The target was an L,D-transpeptidase catalytic domain-containing protein from Bacillales, possibly represented by a single domain, with the sequence: MFALLLIFLLPSGAHAASGQKLDSKYTRYAQFIVIDKSSNKLMYYEKGKLIKSFSVATGKKPSYTPEGLFKIHEKVKNRPYYKERIKGGDPRNPLGARWLGINVKINGKASYAYAIHGTNNPGSIGKYVSAGCIRMHNKDVIWLYDRVKMSTPVLIQK

Its binding site combined a strand bearing E74 and V76, a loop running from N78 to K87, and the nearby W99, Y112, A131 and M150, placing nonpolar surfaces among charged side chains.

The starting design was a helical minibinder of 80 residues: QEEKLTDSEVLYIYYFLYFAYRLHRRQGNEEKAKELEELMNINFQEEYSKETFKKIKKILKNFISEDQAKEFMEEDKDIQ

The two are predicted to dock like this:
């Protein structure tokens, strides 16, 4: 039996919308981000309404990208990559076009090592390959960056 | 005809601005953090020269000390 027969019974748009409903306790926020590690998707909501969904890369192991409710606490365009002495905006910069730092806590203390950011390796998107950060295509993180405000909640689940 | 900043000089400026931004954000100095964020958008390689680099370094030290910047450099090694 072909899977195509089952597809004819469900409109594609209705299926996608039903799978991305935001928990009602979060609909009060003007902006809200959900990162679903099991699907490697980032969903962006405004007042509980899904506006856009993006493919992402997350940690190589589940524990690398911590689960929890965080918030955006840094926003930087063309962040330099000090570890390799690569300036911001350089095509070799693995952080890509935008940096949206999230306030992950390690042993009760805020860490600044985690972010939603762009990439110089678009082939990694959709895969479990990072040491913990959430990677997006540069065009997608630019779109998100231009809209999200400081302190926007970020739920990382699964 | 002025000499342009090297890539290393430009990187120094951006890192110190970025580390100063983090410092002031953590301290709740929102206006200073906003000013530093705006400064990070400047294309220093196109707009500044070696003659201004010493002045820029002096100004940057008013926002963050060398010891504070060293702490952020160690943190930055953990980025993924």
């Amino acid at each position: 039996m072909f899977a195509l027969l089952l597809i004819f019974l469900l409109p594609s748009g209705a299926h996608a919308a039903s799978g991305q409903k935001l928990d009602s306790k979060y609909t009060r926020y003007a902006q809200f981000i959900v990162i679903d590690k099991s699907s490697n998707k980032l969903m962006y909501y405004e007042k509980g309404k899904l506006i856009k969904s993006f493919s992402v890369a997350t940690g190589k192991k589940p524990s690398y990208t911590p689960e929890g409710l965080f918030k955006i606490h840094e926003k930087v365009k063309n962040r330099p990559y000090y570890k390799e002495r690569i300036k911001g905006g350089d095509p070799r910069n693995p952080l890509g076009a935008r940096w949206l730092g999230i306030n992950v806590k390690i042993n009760g203390k805020a860490s600044y090592a985690y972010a939603i950011h762009g990439t110089n390796n678009p082939g990694s998107i959709g895969k479990y390959v990072s040491a913990g950060c959430i990677r997006m295509h540069n065009k997608d993180v630019i779109w998100l960056y231009d809209r999200v405000k400081m302190s926007t909640p970020v739920l990382i689940q699964k | 005809q002025e000499e342009k900043l090297t890539d290393s000089e430009v990187l120094y400026i951006y890192y110190f601005l970025y580390f100063a931004y983090r410092l002031h954000r953590r301290q709740g100095n929102e206006e200073k953090a906003k000013e530093l964020e705006e400064l990070m958008n400047i294309n220093f390689q196109e707009e500044y020269s070696k003659e201004t680099f010493k002045k820029i370094k002096k100004i940057l030290k008013n926002f963050i000390s060398e010891d504070q910047a060293k702490e952020f450099m160690e943190e930055d090694k953990d980025i993924q």

All structures were computer models, and all effects on binding were predicted from them rather than measured. Each round mutated the current lead, meaning the best design up to that point. Below, residues belong to the binder unless assigned to the target.

## Round 1: R22E

R22, in helix 1, formed a salt bridge with target E74, contacted target Y112 and lay near the like-charged target R79. After R22E, predicted affinity was far lower. The variant could not be placed reliably, but charge reversal probably turned attraction to target E74 into repulsion.

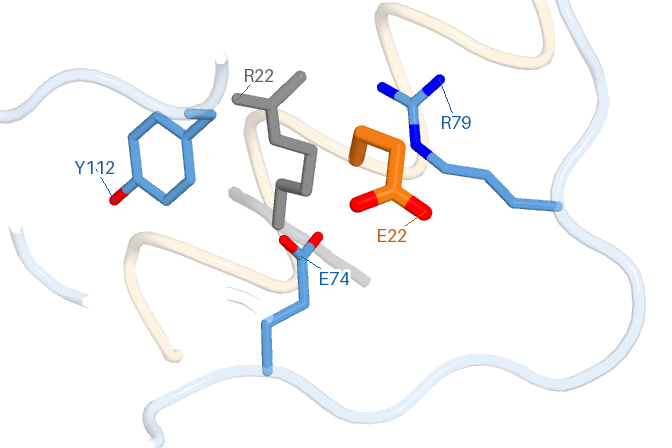
R22E beside target E74, R79 and Y112, with the old side chain gray, the new one orange and target residues blue. In every panel, a dashed line is a polar contact in that particular model; the description keeps to bonds found in a majority of the models.

## Round 2: Y18F

Y18, in helix 1, hydrogen-bonded to target E74 and R79 and lay against target V76. For binding, Y18F was predicted to be beneficial, and the variant became the current lead. F18 gave up both hydrogen bonds and packed against target V76, R79 and P80. The hydroxyl's bonds may not have repaid the cost of removing it from water.

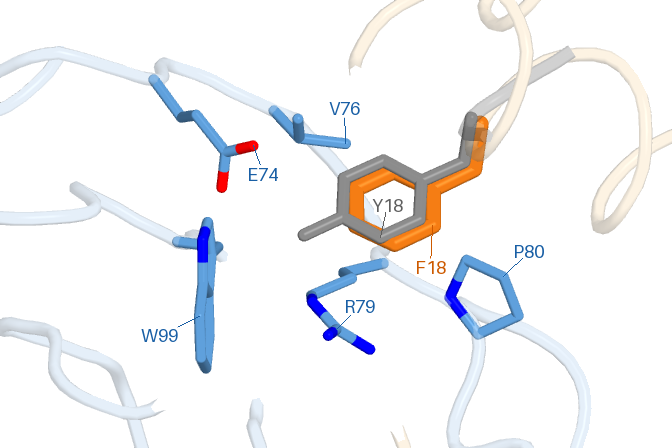
Y18F among target E74, V76, R79, P80 and W99.

## Round 3: Y14A

Y14, in helix 1, only grazed target P80. The Y14A variant seemed, in the models, to bind about as strongly as the current lead, which was retained. A14 also grazed target P80, and although Y15, Y21 and R22 each lost an interaction, the ring at position 14 apparently contributed little.

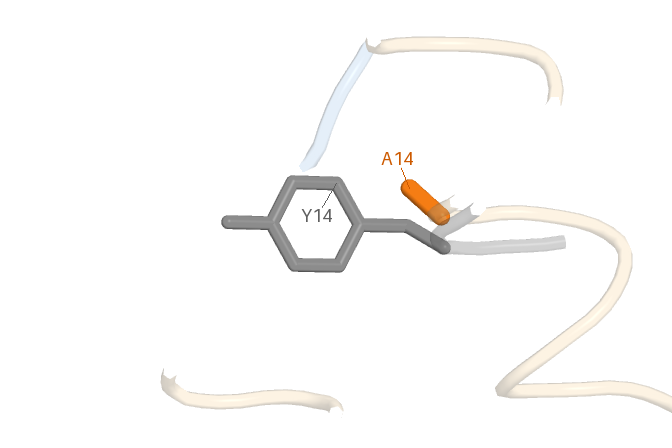
Y14A, with no target residue near enough to be drawn.

## Round 4: I79D

I79, in the C-terminal tail, rested against target Y81 and W99. After I79D, computed affinity fell steeply. D79 touched target A131 instead of the two aromatic residues, suggesting that a strongly hydrated carboxylate could not replace a hydrophobic side chain on that patch.

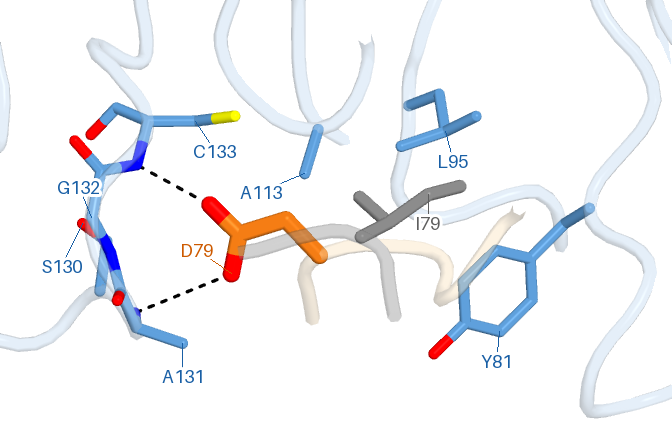
I79D near target Y81, L95, A113 and A131.

## Round 5: M40V

M40, in helix 2, contacted target V76. As far as predicted binding went, M40V was detrimental. V40 still reached target V76, but contacts shifted elsewhere: N41 gained a hydrogen bond, while Y15 and Q45 lost theirs. The shorter, branched valine, which also suits helices less well, may have altered how the binder sat.

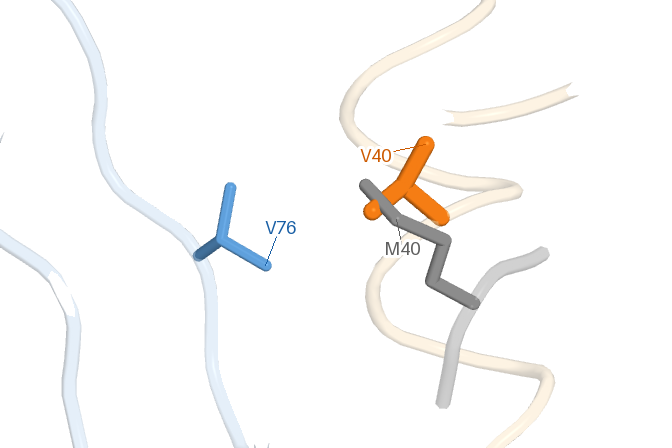
M40V beside target V76.

## Round 6: R25L+Q80F

R25, in helix 1, touched target M150, while the terminal Q80 made backbone hydrogen bonds with target A113, A131 and G132. The R25L+Q80F variant was predicted to bind far more weakly than the current lead. No dependable arrangement emerged, and the effects of lost charge and added terminal bulk could not be separated.

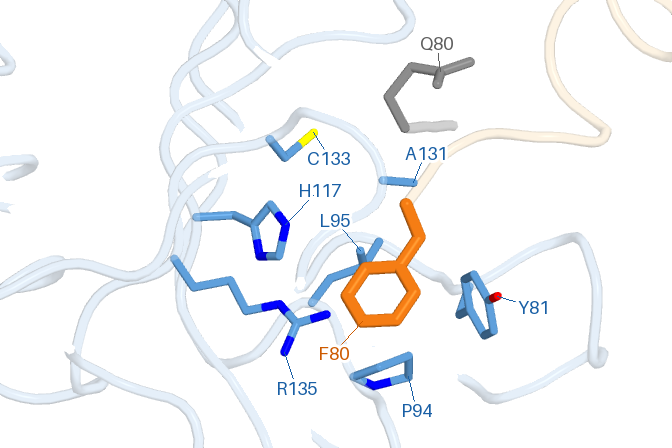
Q80F near target Y81, P94, A131 and R135.

## Round 7: E75L+Q80Y

E75, in helix 4, only brushed target Y112, whereas Q80 lay against target A113, Y114, A131 and G132. After E75L+Q80Y, modelled affinity was much lower. L75 made no lasting contact, and Y80 moved against target Y81, P94 and R135, keeping its backbone bond only to target A131. The ring may have displaced the tail, although neither mutation was tested alone.

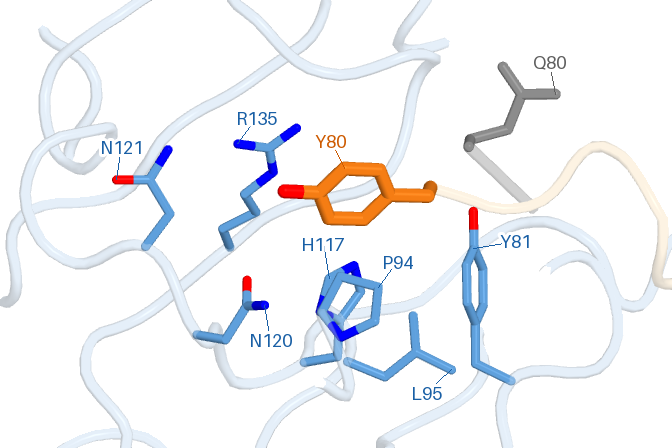
Q80Y near target Y81, P94 and R135, with the old binder superimposed on the new pose.

## Round 8: R26L+M40A

R26, in helix 1, leaned on target Y112, and M40 on target V76. In terms of binding, R26L+M40A was predicted to be severely detrimental. The complex was too uncertain for its contacts to be read; either shortened side chain might have fallen out of reach of its partner.

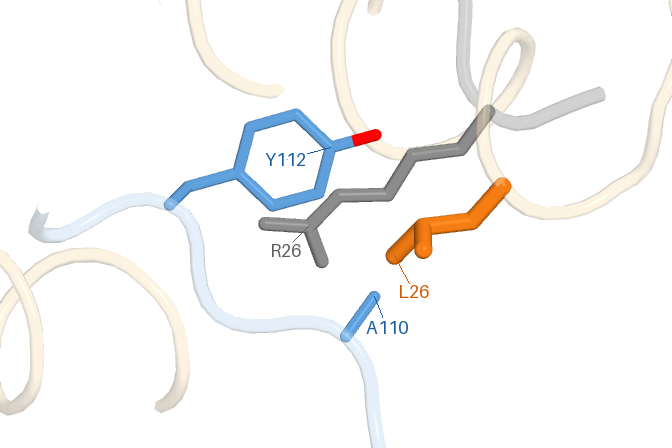
R26L beside target A110 and Y112.

## Round 9: R25D

R25D replaced the helix 1 arginine that touched target M150. This variant was expected to bind far less strongly than the current lead. It had no trustworthy placement, but a short acidic side chain might both miss target M150 and be repelled by the nearby target E74.

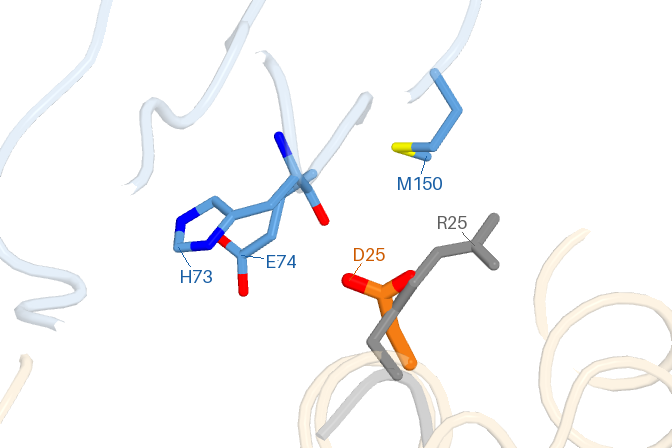
R25D near target H73, E74 and M150, with the variant superimposed on the earlier design's pose.

## Round 10: Q45F+Q80D

Q45, in a loop, hydrogen-bonded to target K87, and Q80 paired with the backbone of target A113, A131 and G132. After Q45F+Q80D, predicted affinity dropped sharply. F45 touched target K87 without a hydrogen bond, while D80 bonded to the backbone of target A131, G132 and C133 and formed a salt bridge with target R135. The lost bond at position 45 or the cost of burying aspartate could have outweighed that bridge.

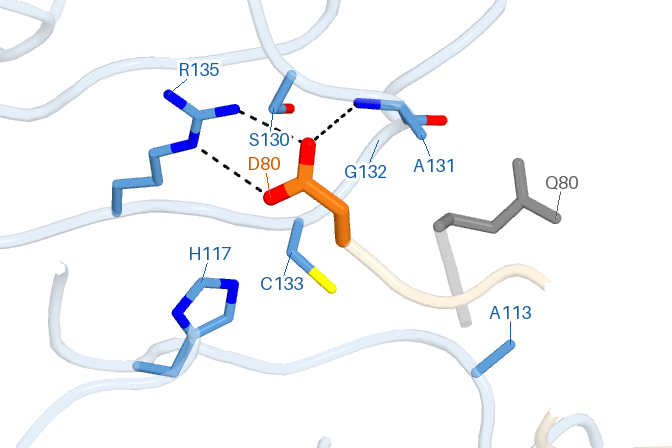
Q80D near target S130, A131, G132, C133 and R135.

## Round 11: Y15F

Y15, in helix 1, nestled against target P80, Y81 and Y82 and hydrogen-bonded to the backbone of target Y81. For computed binding, Y15F was beneficial, and it joined Y18F in the current lead. F15 kept the packing and added target R85, while F19 reached target Y82 and R22 left target Y112. Without a hydroxyl to satisfy, the ring probably settled more comfortably against the loop.

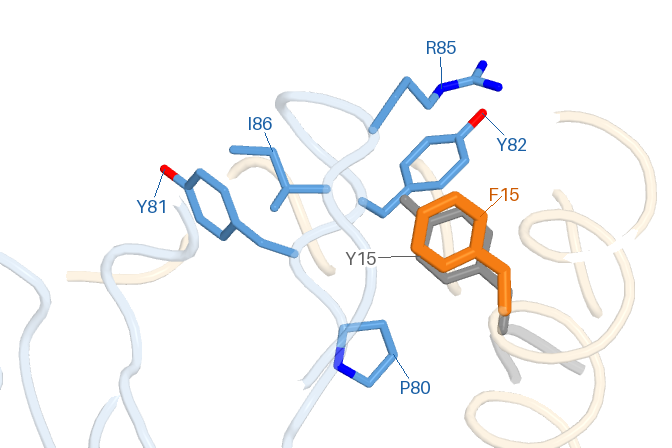
Y15F among target P80, Y81, Y82, R85 and I86.

## Round 12: R22K

R22 still paired with target E74, close to target R79. The R22K variant appeared in the predictions to bind less strongly than the current lead. K22 lost the salt bridge yet remained near the like charge. Positive charge alone was apparently insufficient without arginine's reach and broad guanidinium group.

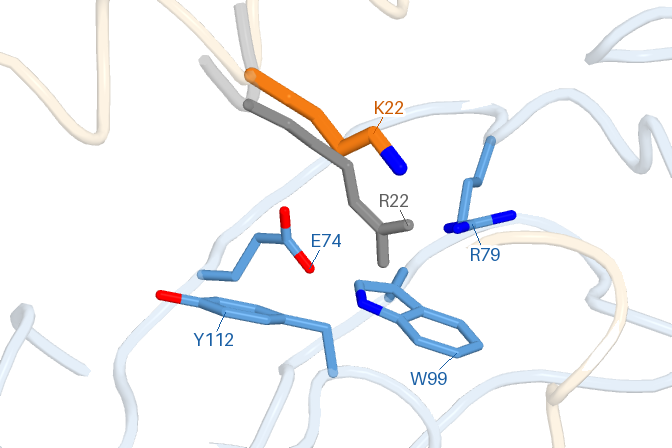
R22K near target E74, R79, W99 and Y112.

## Round 13: Y21Q+D78F

Y21, in helix 1, hydrogen-bonded to the backbone of target K75, and D78, in helix 4, skimmed target A113. After Y21Q+D78F, predicted affinity was higher, and both mutations were carried forward. Q21 packed against and hydrogen-bonded to target E74, whereas F78 had no persistent partner. R22 regained target Y112 and E37 engaged target V76 and the backbone of target K77, although F19 left target Y82. These contacts pointed toward Q21, but the pair did not isolate its effect.

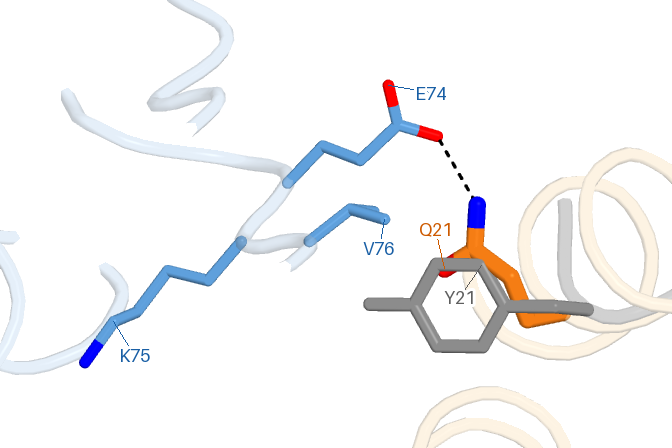
Y21Q beside target E74, K75 and V76.

## Round 14: D7E+Q21Y

In helix 1, D7 had no stable contact at this stage, while Q21 engaged target E74. As far as modelled binding went, D7E+Q21Y was detrimental. E7 gained a salt bridge with target R92 and Y21 returned to the backbone of target K75, but R22, R25 and E37 each lost a packing contact. This was consistent with glutamine fitting position 21 better, although D7E may also have contributed.

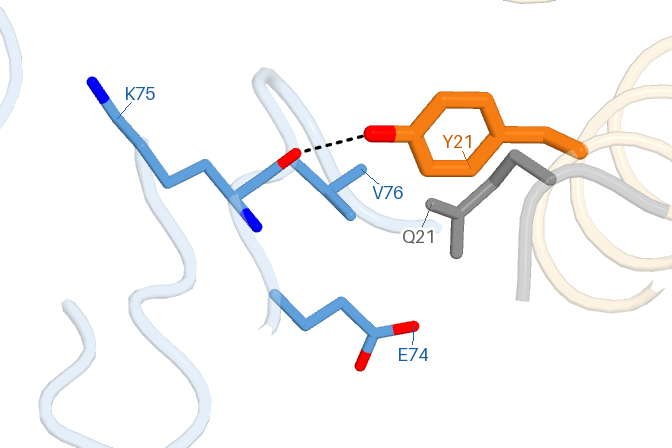
Q21Y beside target E74, K75 and V76.

## Round 15: F18Y

F18 sat against target V76, R79 and P80, and F18Y restored its original hydroxyl. The variant was predicted to bind much less strongly than the current lead. Y18 recovered its hydrogen bonds to target E74 and R79, but Q21 lost its own to target E74, and F15 and E37 lost some packing. Competition for that glutamate may explain why the hydroxyl mattered more here than in round 2.

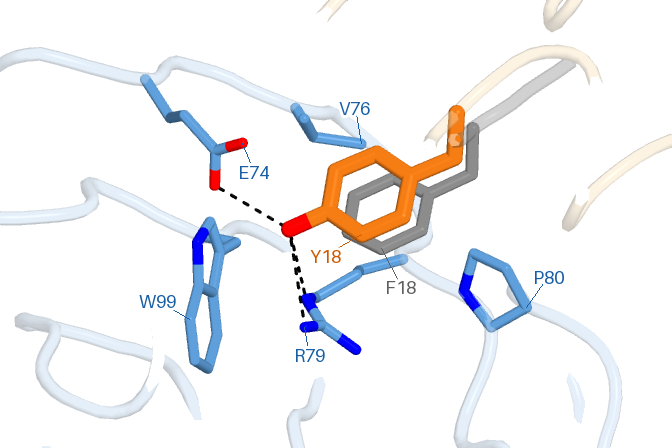
F18Y among target E74, V76, R79, P80 and W99.

## Round 16: Q80G

The terminal Q80 by now touched only target A131. After Q80G, computed affinity was lower. G80 exchanged that packing for a backbone hydrogen bond to the same residue, and E75 reached target S111. Removing the side chain probably reduced the contact surface and left a more flexible tail, costlier to order.

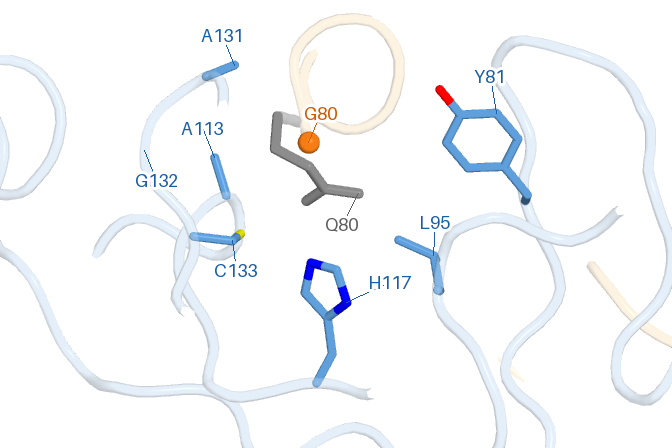
Q80G near target A113, A131, G132 and C133.

## Round 17: M40H

M40 now spanned target V76 and P80 from helix 2. For binding, M40H was predicted to be strongly detrimental. H40 retained only target P80, and the neighboring E37 lost its hold on target V76 and K77. Together with the valine result, this suggested a need for a long, flexible, nonpolar side chain.

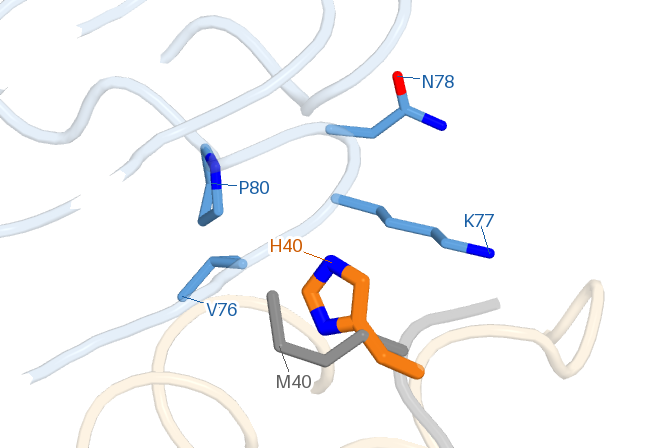
M40H near target V76, K77, N78 and P80.

## Round 18: F44N

F44, in a loop, made no consistent contact with the target. The F44N variant seemed, by prediction, to bind far more weakly than the current lead. N44 merely grazed target K87, which did not explain the result. Elsewhere, Y14 gained contacts while L11, F18 and Q21 lost some, so F44 may have supported the binder's own fold.

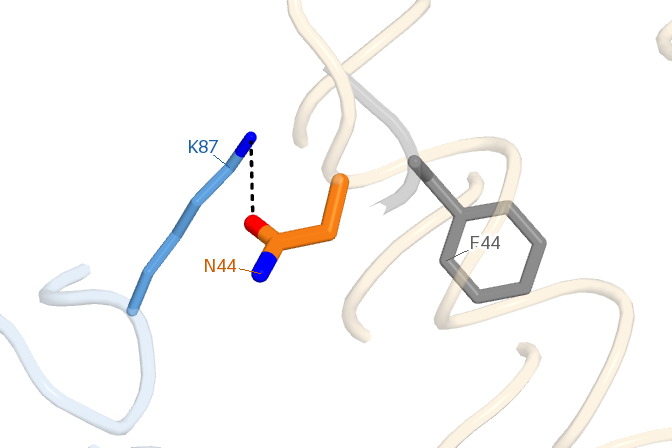
F44N beside target K87.

## The resulting design and the target's preferences

The best design came from round 13, carried Y15F+Y18F+Y21Q+D78F, and was predicted to bind far better than the start, through a confidently modelled interface: QEEKLTDSEVLYIYFFLFFAQRLHRRQGNEEKAKELEELMNINFQEEYSKETFKKIKKILKNFISEDQAKEFMEEDKFIQ

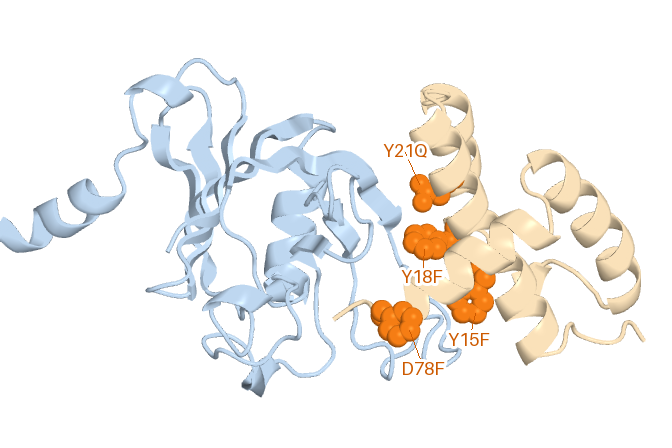
The final complex, with the target pale blue, the binder pale orange and side chains that differ from the start as orange spheres.

The predictions favored a nonpolar center, with phenylalanine rather than tyrosine at position 15, against target P80, Y81, Y82 and R85, and at position 18, against target V76, R79 and P80. Around it, they favored a flexible methionine at 40 over target V76 and P80, and a hydrophobic isoleucine at 79 against target Y81, L95 and W99. On the polar side, they favored arginine at 22 for the salt bridge with target E74, probably glutamine at 21 beside it, and arginine at 25 against target M150. Glutamine at 80 and phenylalanine at 44 were best retained, whereas position 14 tolerated alanine.

The predictions disfavored acidic residues at 22, 25 and 79, lysine at 22, valine or histidine at 40, asparagine at 44 and glycine at 80. At the two central aromatic positions, they favored nonpolar packing over the extra hydrogen bonds that a hydroxyl supplied.